The target is the J domain of the chaperone protein DnaJ from Jannaschia sp. The site is a mostly helical surface with an adjoining loop, where aromatic side chains lie among charged ones. The binder is an antibody Fv. Every structure and outcome here comes from computational prediction, and none is measured.

Target sequence: DYYEVLGVSKGASADEIKKGFRTKAKELHPDRNADNPEAESQFKEANEAYDVLKDADKKAAYDRFG

Starting Fv: VH: QVQLVQSGAEVKKPGSSVKVSCKASGYTFTSRYMSWVRQAPGQGLEWIGGINPESGNTNYNAKFQGRVTITVDKSTTTAYMELSSLRSEDTAVYFCARGLWSIGPSALDVWGQGTTVTVSS VL: DIQMTQSPSSLSASVGDRVTITCKASQSIKNYLAWYQQKPGKAPKFLIYALFVLNSGVPDRFSGSGSGTDFTLTISSLQPEDFATYFCQQEYSSPLTFGQGTKLEIK

Predicted complex (target, then binder):
Amino acid sequence: DYYEVLGVSKGASADEIKKGFRTKAKELHPDRNADNPEAESQFKEANEAYDVLKDADKKAAYDRFG
Amino acid sequence: QVQLVQSGAEVKKPGSSVKVSCKASGYTFTSRYMSWVRQAPGQGLEWIGGINPESGNTNYNAKFQGRVTITVDKSTTTAYMELSSLRSEDTAVYFCARGLWSIGPSALDVWGQGTTVTVSS
Amino acid sequence: DIQMTQSPSSLSASVGDRVTITCKASQSIKNYLAWYQQKPGKAPKFLIYALFVLNSGVPDRFSGSGSGTDFTLTISSLQPEDFATYFCQQEYSSPLTFGQGTKLEIK
């Protein structure tokens, strides 16, 4: 779930979605994740979630079809 | 405290080779991809290639394919870039730069001080 | 290879001005864009990754925006220490490629 990946609610605004991605990108930074081998893949997942949810058309399609 | 310290300036003749070293400290050497980037005088930045220090897997810009070899020595936490068949257009400052991620090239968060390579007859 | 084209190639501005620098990719790079600042005789300094995420210690007067192929670096209130050349870089695919740079001169 892309909303869960970004740590935001399904009703989140565009600004909240952007903040969620910024927070997640900072949390997953490799300087803070020396003991997390999944950090790179989690960062890519967050980036994909943001790419979809930041675009109104892609977000609407995602909300319909998952 | 993360540092990349490069070897000193080189003056080379056309047709020769240069090998630049990059000593890394302050982090786990094998945890981050290492890239090499050059900058000709008054010009922009050009990615040469890089290496995953854990696996030894390399990626090269096709422009340099056949002339460049990038290696690491894990025991000394040092990366190397060797460029052969030098030409005058290879005159540039050569940087090593650490990637954000380990497996492939990415944004470059720490840069060495640069090594000036001058190719002249 | 993905080409990155910056504009303008140079500009002059006064302290306190809002400055924008644009970067265009030859194909979509999603949010995989980084920005660097370089002062003469120095290595580039990492400013922004993932389109708009500031690296630690970078002042919040710097911001990134855009999507897909069109990107902007903004300095909201120019300071004297911001005199430099700025580069964008796509981090989407190998080979990594940079814009040609934008030289910012302070009047």

Numbering is sequential along each chain, and binder residues are labelled heavy or light. At the start, the heavy chain meets target H29, P30 and D31 and the helix carrying target E40 and F43. The light chain covers the stretches from target K18 to H29 and from target F43 to K54. Each step is compared with the parent sequence, the best design up to that point.

Step 1 combines heavy W101H in CDR-H3 with light L51E in CDR-L2 and is predicted to destabilize the complex greatly. Heavy W101 lies against target P30, A39, E40 and F43, while light L51 only grazes target K54. The variant cannot be placed reliably. Histidine offers less nonpolar surface than tryptophan, a plausible cost, but the two changes cannot be separated.

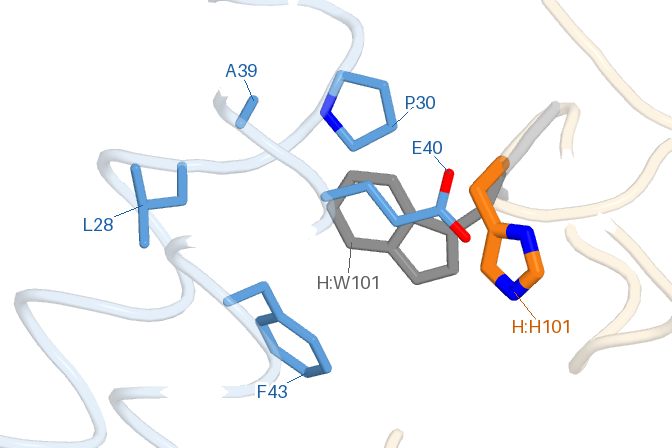
Heavy W101H laid onto the parent pose near target P30, A39, E40 and F43, with the old side chain gray, the new one orange and target residues blue. These views use one predicted model apiece and draw its polar contacts as dashes; the discussion ignores those that don't recur across predictions.

Step 2, light F52E in CDR-L2, is predicted to destabilize the complex severely. The phenylalanine rests among target K18, F21, R22 and Y50, and no dependable pose emerges with glutamate. Despite its positive charges, this patch probably favors a nonpolar partner for its rings and the hydrocarbon stems of its basic residues.

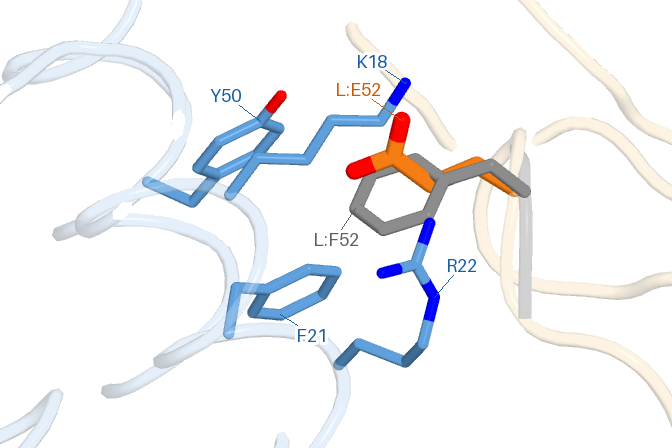
Light F52E laid onto the parent pose, with target K18, F21, R22 and Y50.

In step 3, heavy W101I and light A50M together are predicted to destabilize the complex. Light A50, in CDR-L2, sits against target F21 and F43, so both changes alter neighbors of target F43. The new pose is uncertain. A short, branched isoleucine may fail to span the surface that tryptophan covers.

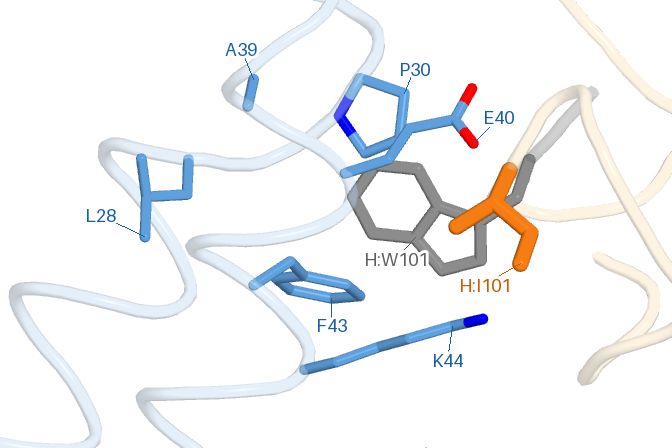
Heavy W101I with target P30, A39, E40 and F43.

Step 4 makes heavy W101M, heavy I103R and light A50M, leaving predicted stability about the same. Heavy M101 keeps target E40 and F43 but gives up P30 and A39, and heavy R103 only brushes the target. Light M50 extends to target N47. Elsewhere, heavy S102 gains hydrogen bonds to target E40, and light K30 a salt bridge to target E48. These gains may offset the lost ring. The starting Fv remains the parent sequence.

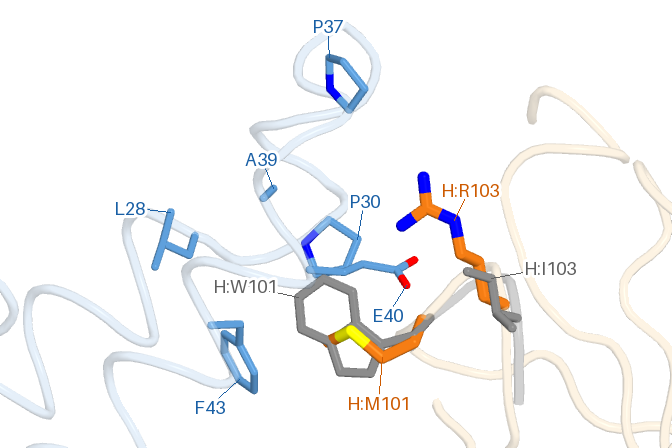
Heavy W101M and I103R with target P30, P37, E40 and F43.

Step 5, heavy I103S in CDR-H3, is predicted to stabilize the complex greatly. Isoleucine hardly reaches target E40, whereas serine hydrogen-bonds to it through both side chain and backbone. The backbone of heavy S102 joins in. A small polar residue seems to let the loop gather its hydrogen-bond donors around the carboxylate. This variant becomes the parent sequence.

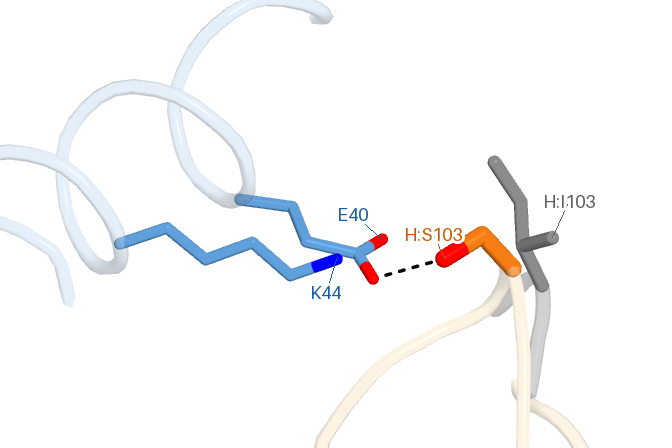
Heavy I103S with target E40 and K44.

Heavy L100F and light A50V, in step 6, have little net effect on predicted stability. Heavy F100 retains the leucine's contacts with target H29 and P30 and adds F43, while light V50 meets the same rings as alanine. New polar contacts form on the light chain, but the backbone hydrogen bonds from heavy S102 and S103 to target E40 disappear. The trade appears even, and neither change is kept.

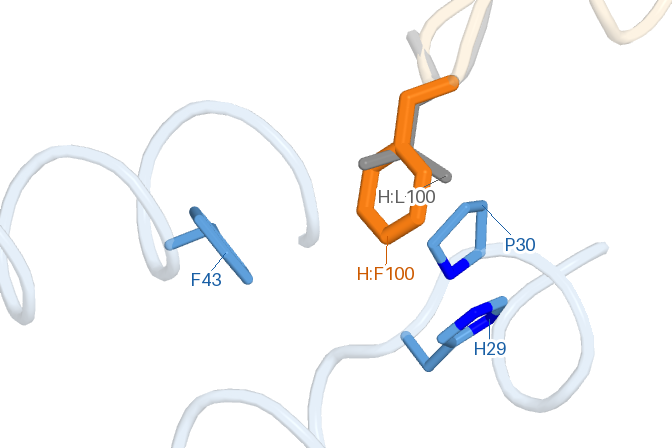
Heavy L100F with target H29, P30 and F43.

Step 7 brings heavy W101Y, light K30G and light F52V, and the complex is predicted to be about as stable as before. Heavy Y101 covers target P30, E40 and F43, much of the tryptophan's footprint. Light V52 keeps the phenylalanine's partners and adds a backbone hydrogen bond to target R22. Against this, light G30 nearly loses target D51, and heavy S103 loses its backbone bond to target E40. The parent sequence stands.

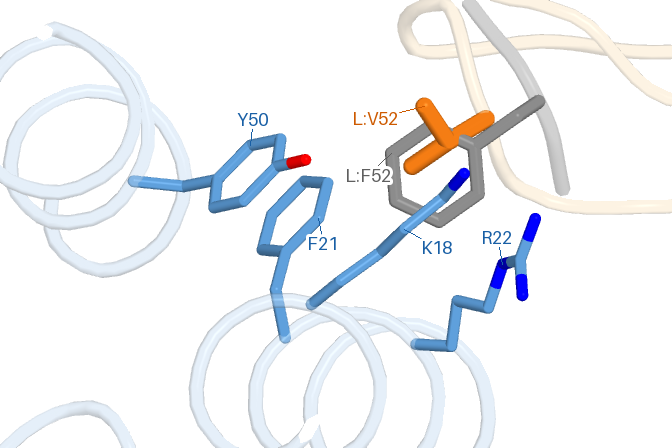
Light F52V with target K18, F21, R22 and Y50.

Step 8, heavy S31N in CDR-H1, is predicted to be neutral. Serine has no lasting contact with the target, and asparagine merely skims target A34, apparently too lightly to matter. The change is not carried forward.

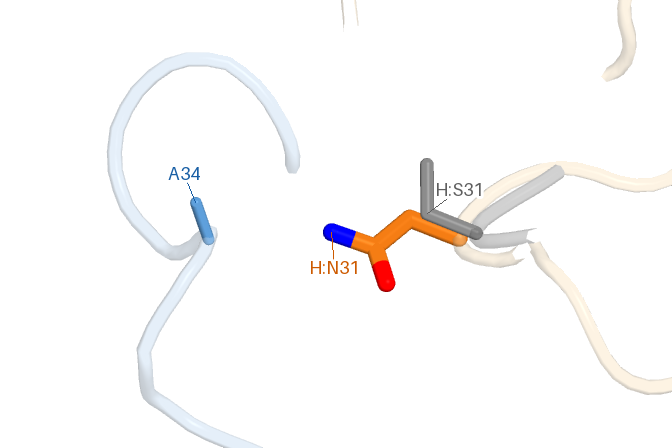
Heavy S31N with target A34.

In step 9, heavy R98H, heavy S103N and light K30N are predicted to destabilize the complex sharply. The salt bridge from heavy R98 to target D31 vanishes with the shorter, mostly neutral histidine. Heavy N103 still hydrogen-bonds to target E40, but no longer through its backbone, and light N30 scarcely reaches target D51. Contacts with these acidic residues all weaken together, so no single change can take the blame.

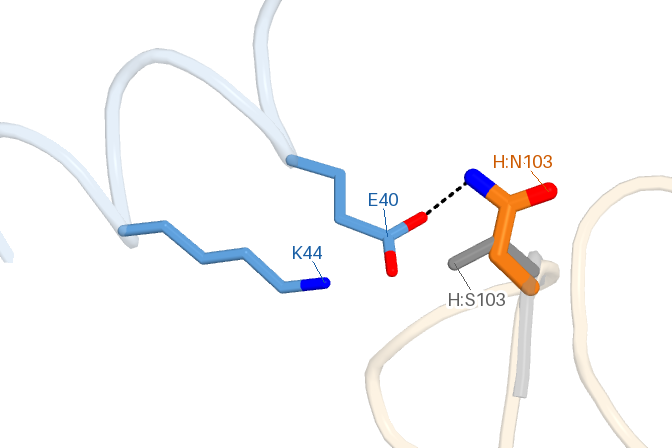
Heavy S103N with target E40 and K44.

Step 10 pairs heavy W101H with light A50H and is predicted to destabilize the complex greatly. Both original residues touch target F43, and the variant has no trustworthy pose. Polar imidazole rings may be poor company for that phenylalanine, and the one at light 50 may also be crowded.

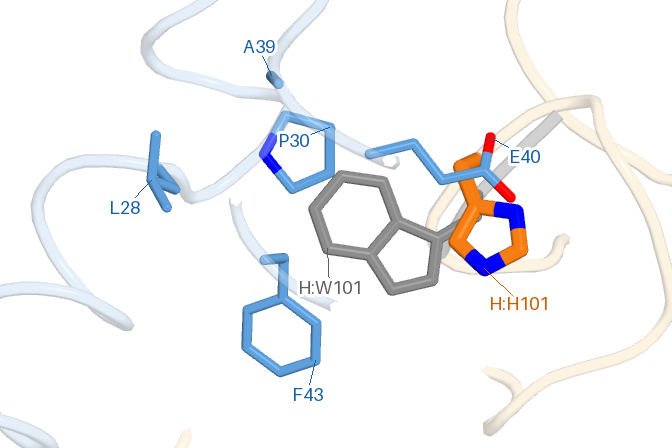
Heavy W101H laid onto the parent pose, with target P30, A39, E40 and F43.

Step 11 introduces heavy S31N, E54K and S102E, a set predicted to stabilize the complex. The contacts do not explain this. Heavy N31 grazes target A34, heavy K54 in CDR-H2 makes no steady contact, and heavy E102 gives up the serine's hydrogen bonds to target E40. Heavy S31N was neutral alone, which suggests a role for the other changes or the combination. All three enter the parent sequence.

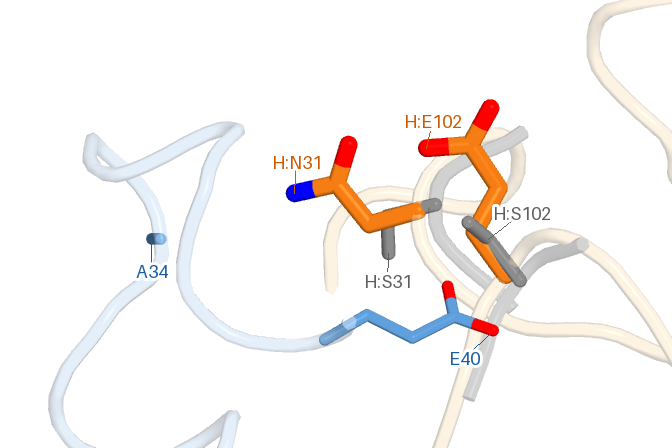
Heavy S102E and S31N with target E40 and A34.

Heavy L100N, light F52E and light V53I make up step 12, which is predicted to destabilize the complex severely. Light E52 forms a salt bridge with target R22 and a hydrogen bond with target Y50, but loses the ring's packing against target K18 and F21. Heavy N100 lets go of target H29, while light I53 shifts from target K26 to F21, R22 and A25. The new polar bonds seem unable to repay the lost nonpolar contact.

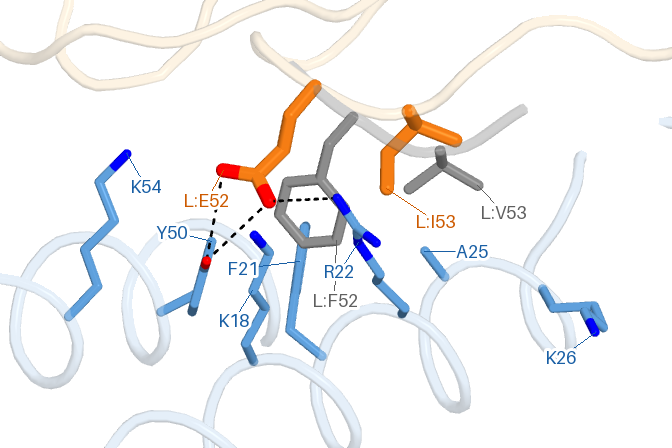
Light F52E and V53I with target K18, F21, R22, A25, K26 and Y50.

Step 13, light F52Y, is predicted to destabilize the complex greatly. Tyrosine stays against target F21 and Y50 but loses K18 and R22, and heavy L100 comes away from target H29. The only addition is a hydroxyl, so the patch probably accommodates the extra length or polarity poorly.

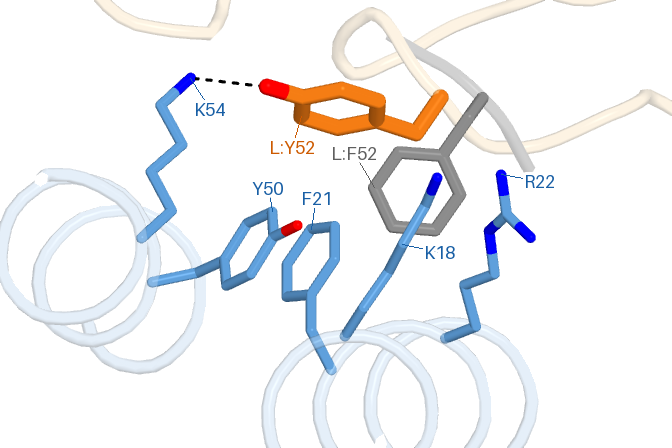
Light F52Y with target K18, F21, R22 and Y50.

In step 14, light K30Y in CDR-L1 is predicted to destabilize the complex. In the parent sequence this lysine lies against target D51 and forms a salt bridge with target E48. Tyrosine preserves only the first contact, which suggests that the positive charge is useful beside this acidic stretch of helix.

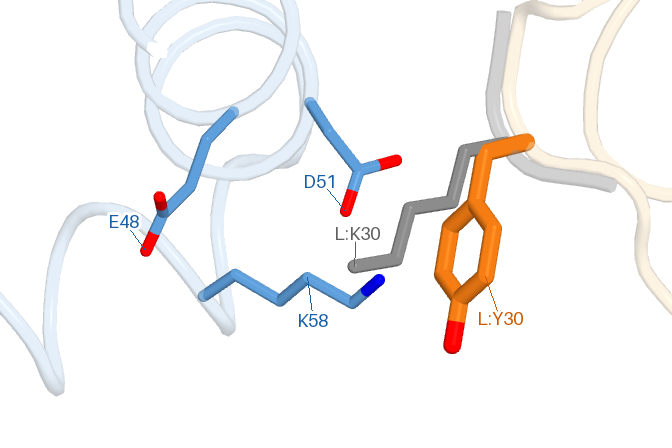
Light K30Y with target E48, D51 and K58.

Step 15 combines light F52V with light E91D in CDR-L3 and is predicted to stabilize the complex. Valine holds target K18, F21, R22 and Y50 and again adds a backbone hydrogen bond to R22. Light V53 now reaches target R22 too, although heavy L100 loses target P30. Light 91 has no steady target contact in either form. The contacts point to the valine, but it is never tested alone and belongs to a neutral set in step 7. Both changes join the parent sequence.

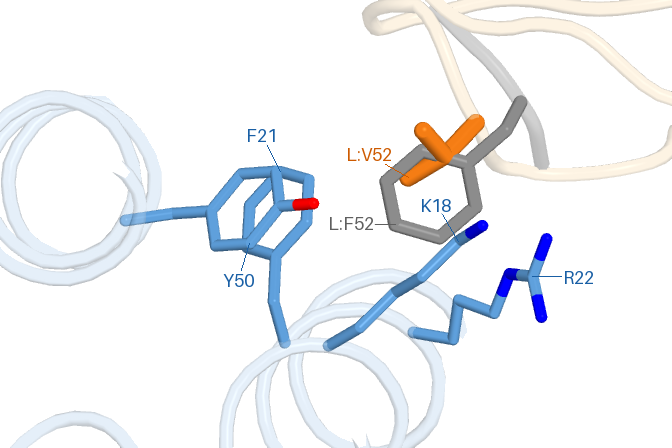
Light F52V among target K18, F21, R22 and Y50.

Step 16, light V52T, is predicted to destabilize the complex sharply. Valine's fit against target K18, F21, R22 and Y50 gives way to an unreliable pose. Threonine has almost the same shape, with a hydroxyl replacing a methyl, so polarity is a likelier cause than size.

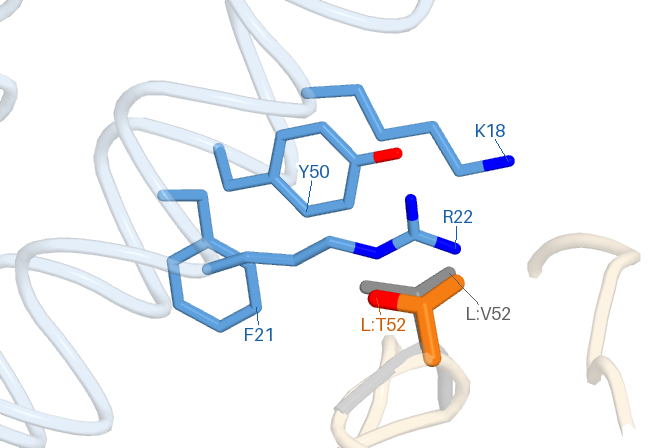
Light V52T laid onto the parent pose, with target K18, F21, R22 and Y50.

Heavy L100Q with light A50G, step 17, is predicted to destabilize the complex. The glutamine leaves target H29 and only brushes P30. Without the alanine's methyl, light 50 loses target F43 and hardly meets F21. Both changes thin the packing in the middle of the site, which probably accounts for the result.

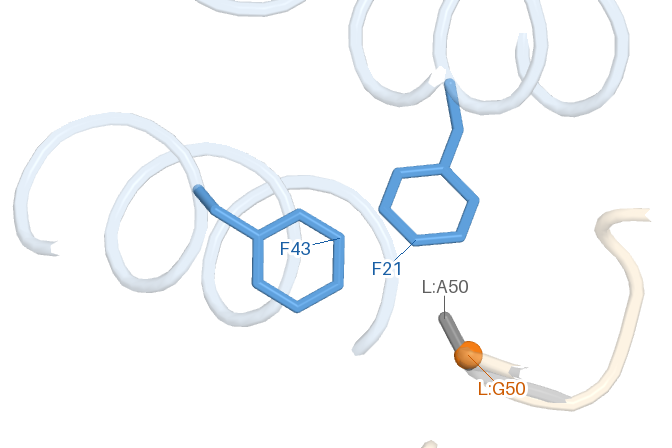
Light A50G with target F21 and F43.

Step 18 makes heavy N31M and light V52E, and the pair is predicted to destabilize the complex. Heavy 31 remains a glancing contact with target A34. Light E52 again bonds to target R22 and Y50, but loses target F21 and the valine's backbone hydrogen bond. Light N31 and V53 also shed contacts. A charge at light 52 again appears to cost more than its salt bridge returns.

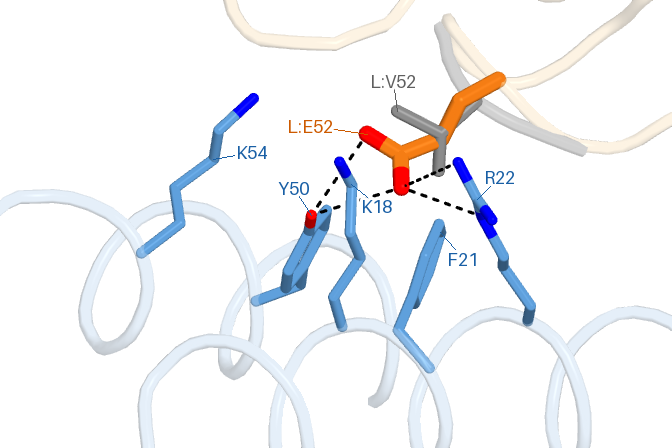
Light V52E with target K18, F21, R22 and Y50.

The best design is the one from step 15, carrying heavy S31N, E54K, S102E and I103S and light F52V and E91D. Together these changes are predicted to stabilize the complex greatly relative to the start, and the interface is modelled with confidence.

Final Fv: VH: QVQLVQSGAEVKKPGSSVKVSCKASGYTFTNRYMSWVRQAPGQGLEWIGGINPKSGNTNYNAKFQGRVTITVDKSTTTAYMELSSLRSEDTAVYFCARGLWESGPSALDVWGQGTTVTVSS VL: DIQMTQSPSSLSASVGDRVTITCKASQSIKNYLAWYQQKPGKAPKFLIYALVVLNSGVPDRFSGSGSGTDFTLTISSLQPEDFATYFCQQDYSSPLTFGQGTKLEIK

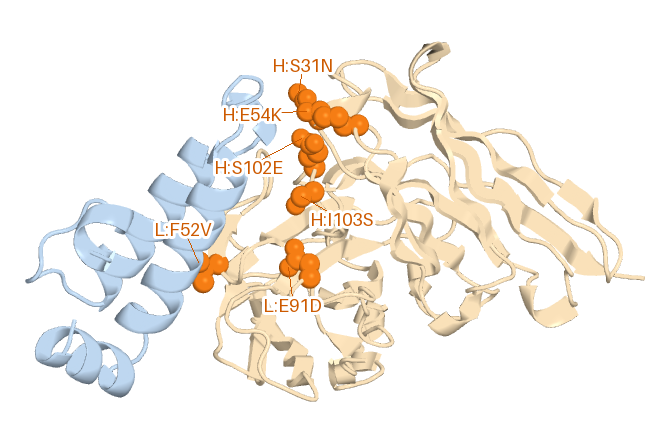
The whole final complex, with the target pale blue, the binder pale orange and side chains that differ from the start as orange spheres.

The predictions favor a binder that covers the target's rings with nonpolar side chains and meets its acidic residues with donors and positive charges. At light 52, valine or phenylalanine suits the patch of target K18, F21, R22 and Y50. Heavy 101 favors a large, mostly nonpolar residue over target F43, with tryptophan retained and tyrosine or methionine tolerated in combinations. Heavy L100 and light A50 fill in against target H29, F21 and F43, and somewhat larger nonpolar replacements can be accommodated.

Around this core, serine at heavy 103 gives the clearest single predicted gain, through hydrogen bonds to target E40. Heavy R32 and R98 pair with target D31, light K30 pairs with target E48, and light N31 hydrogen-bonds to target N47 and K54. The predictions argue most firmly against a hydroxyl or negative charge at light 52, however inviting the nearby basic residues look. On the less direct evidence of combined changes, they also disfavor histidine or isoleucine at heavy 101, amides at heavy 100, glycine or histidine at light 50, and the loss of arginine at heavy 98.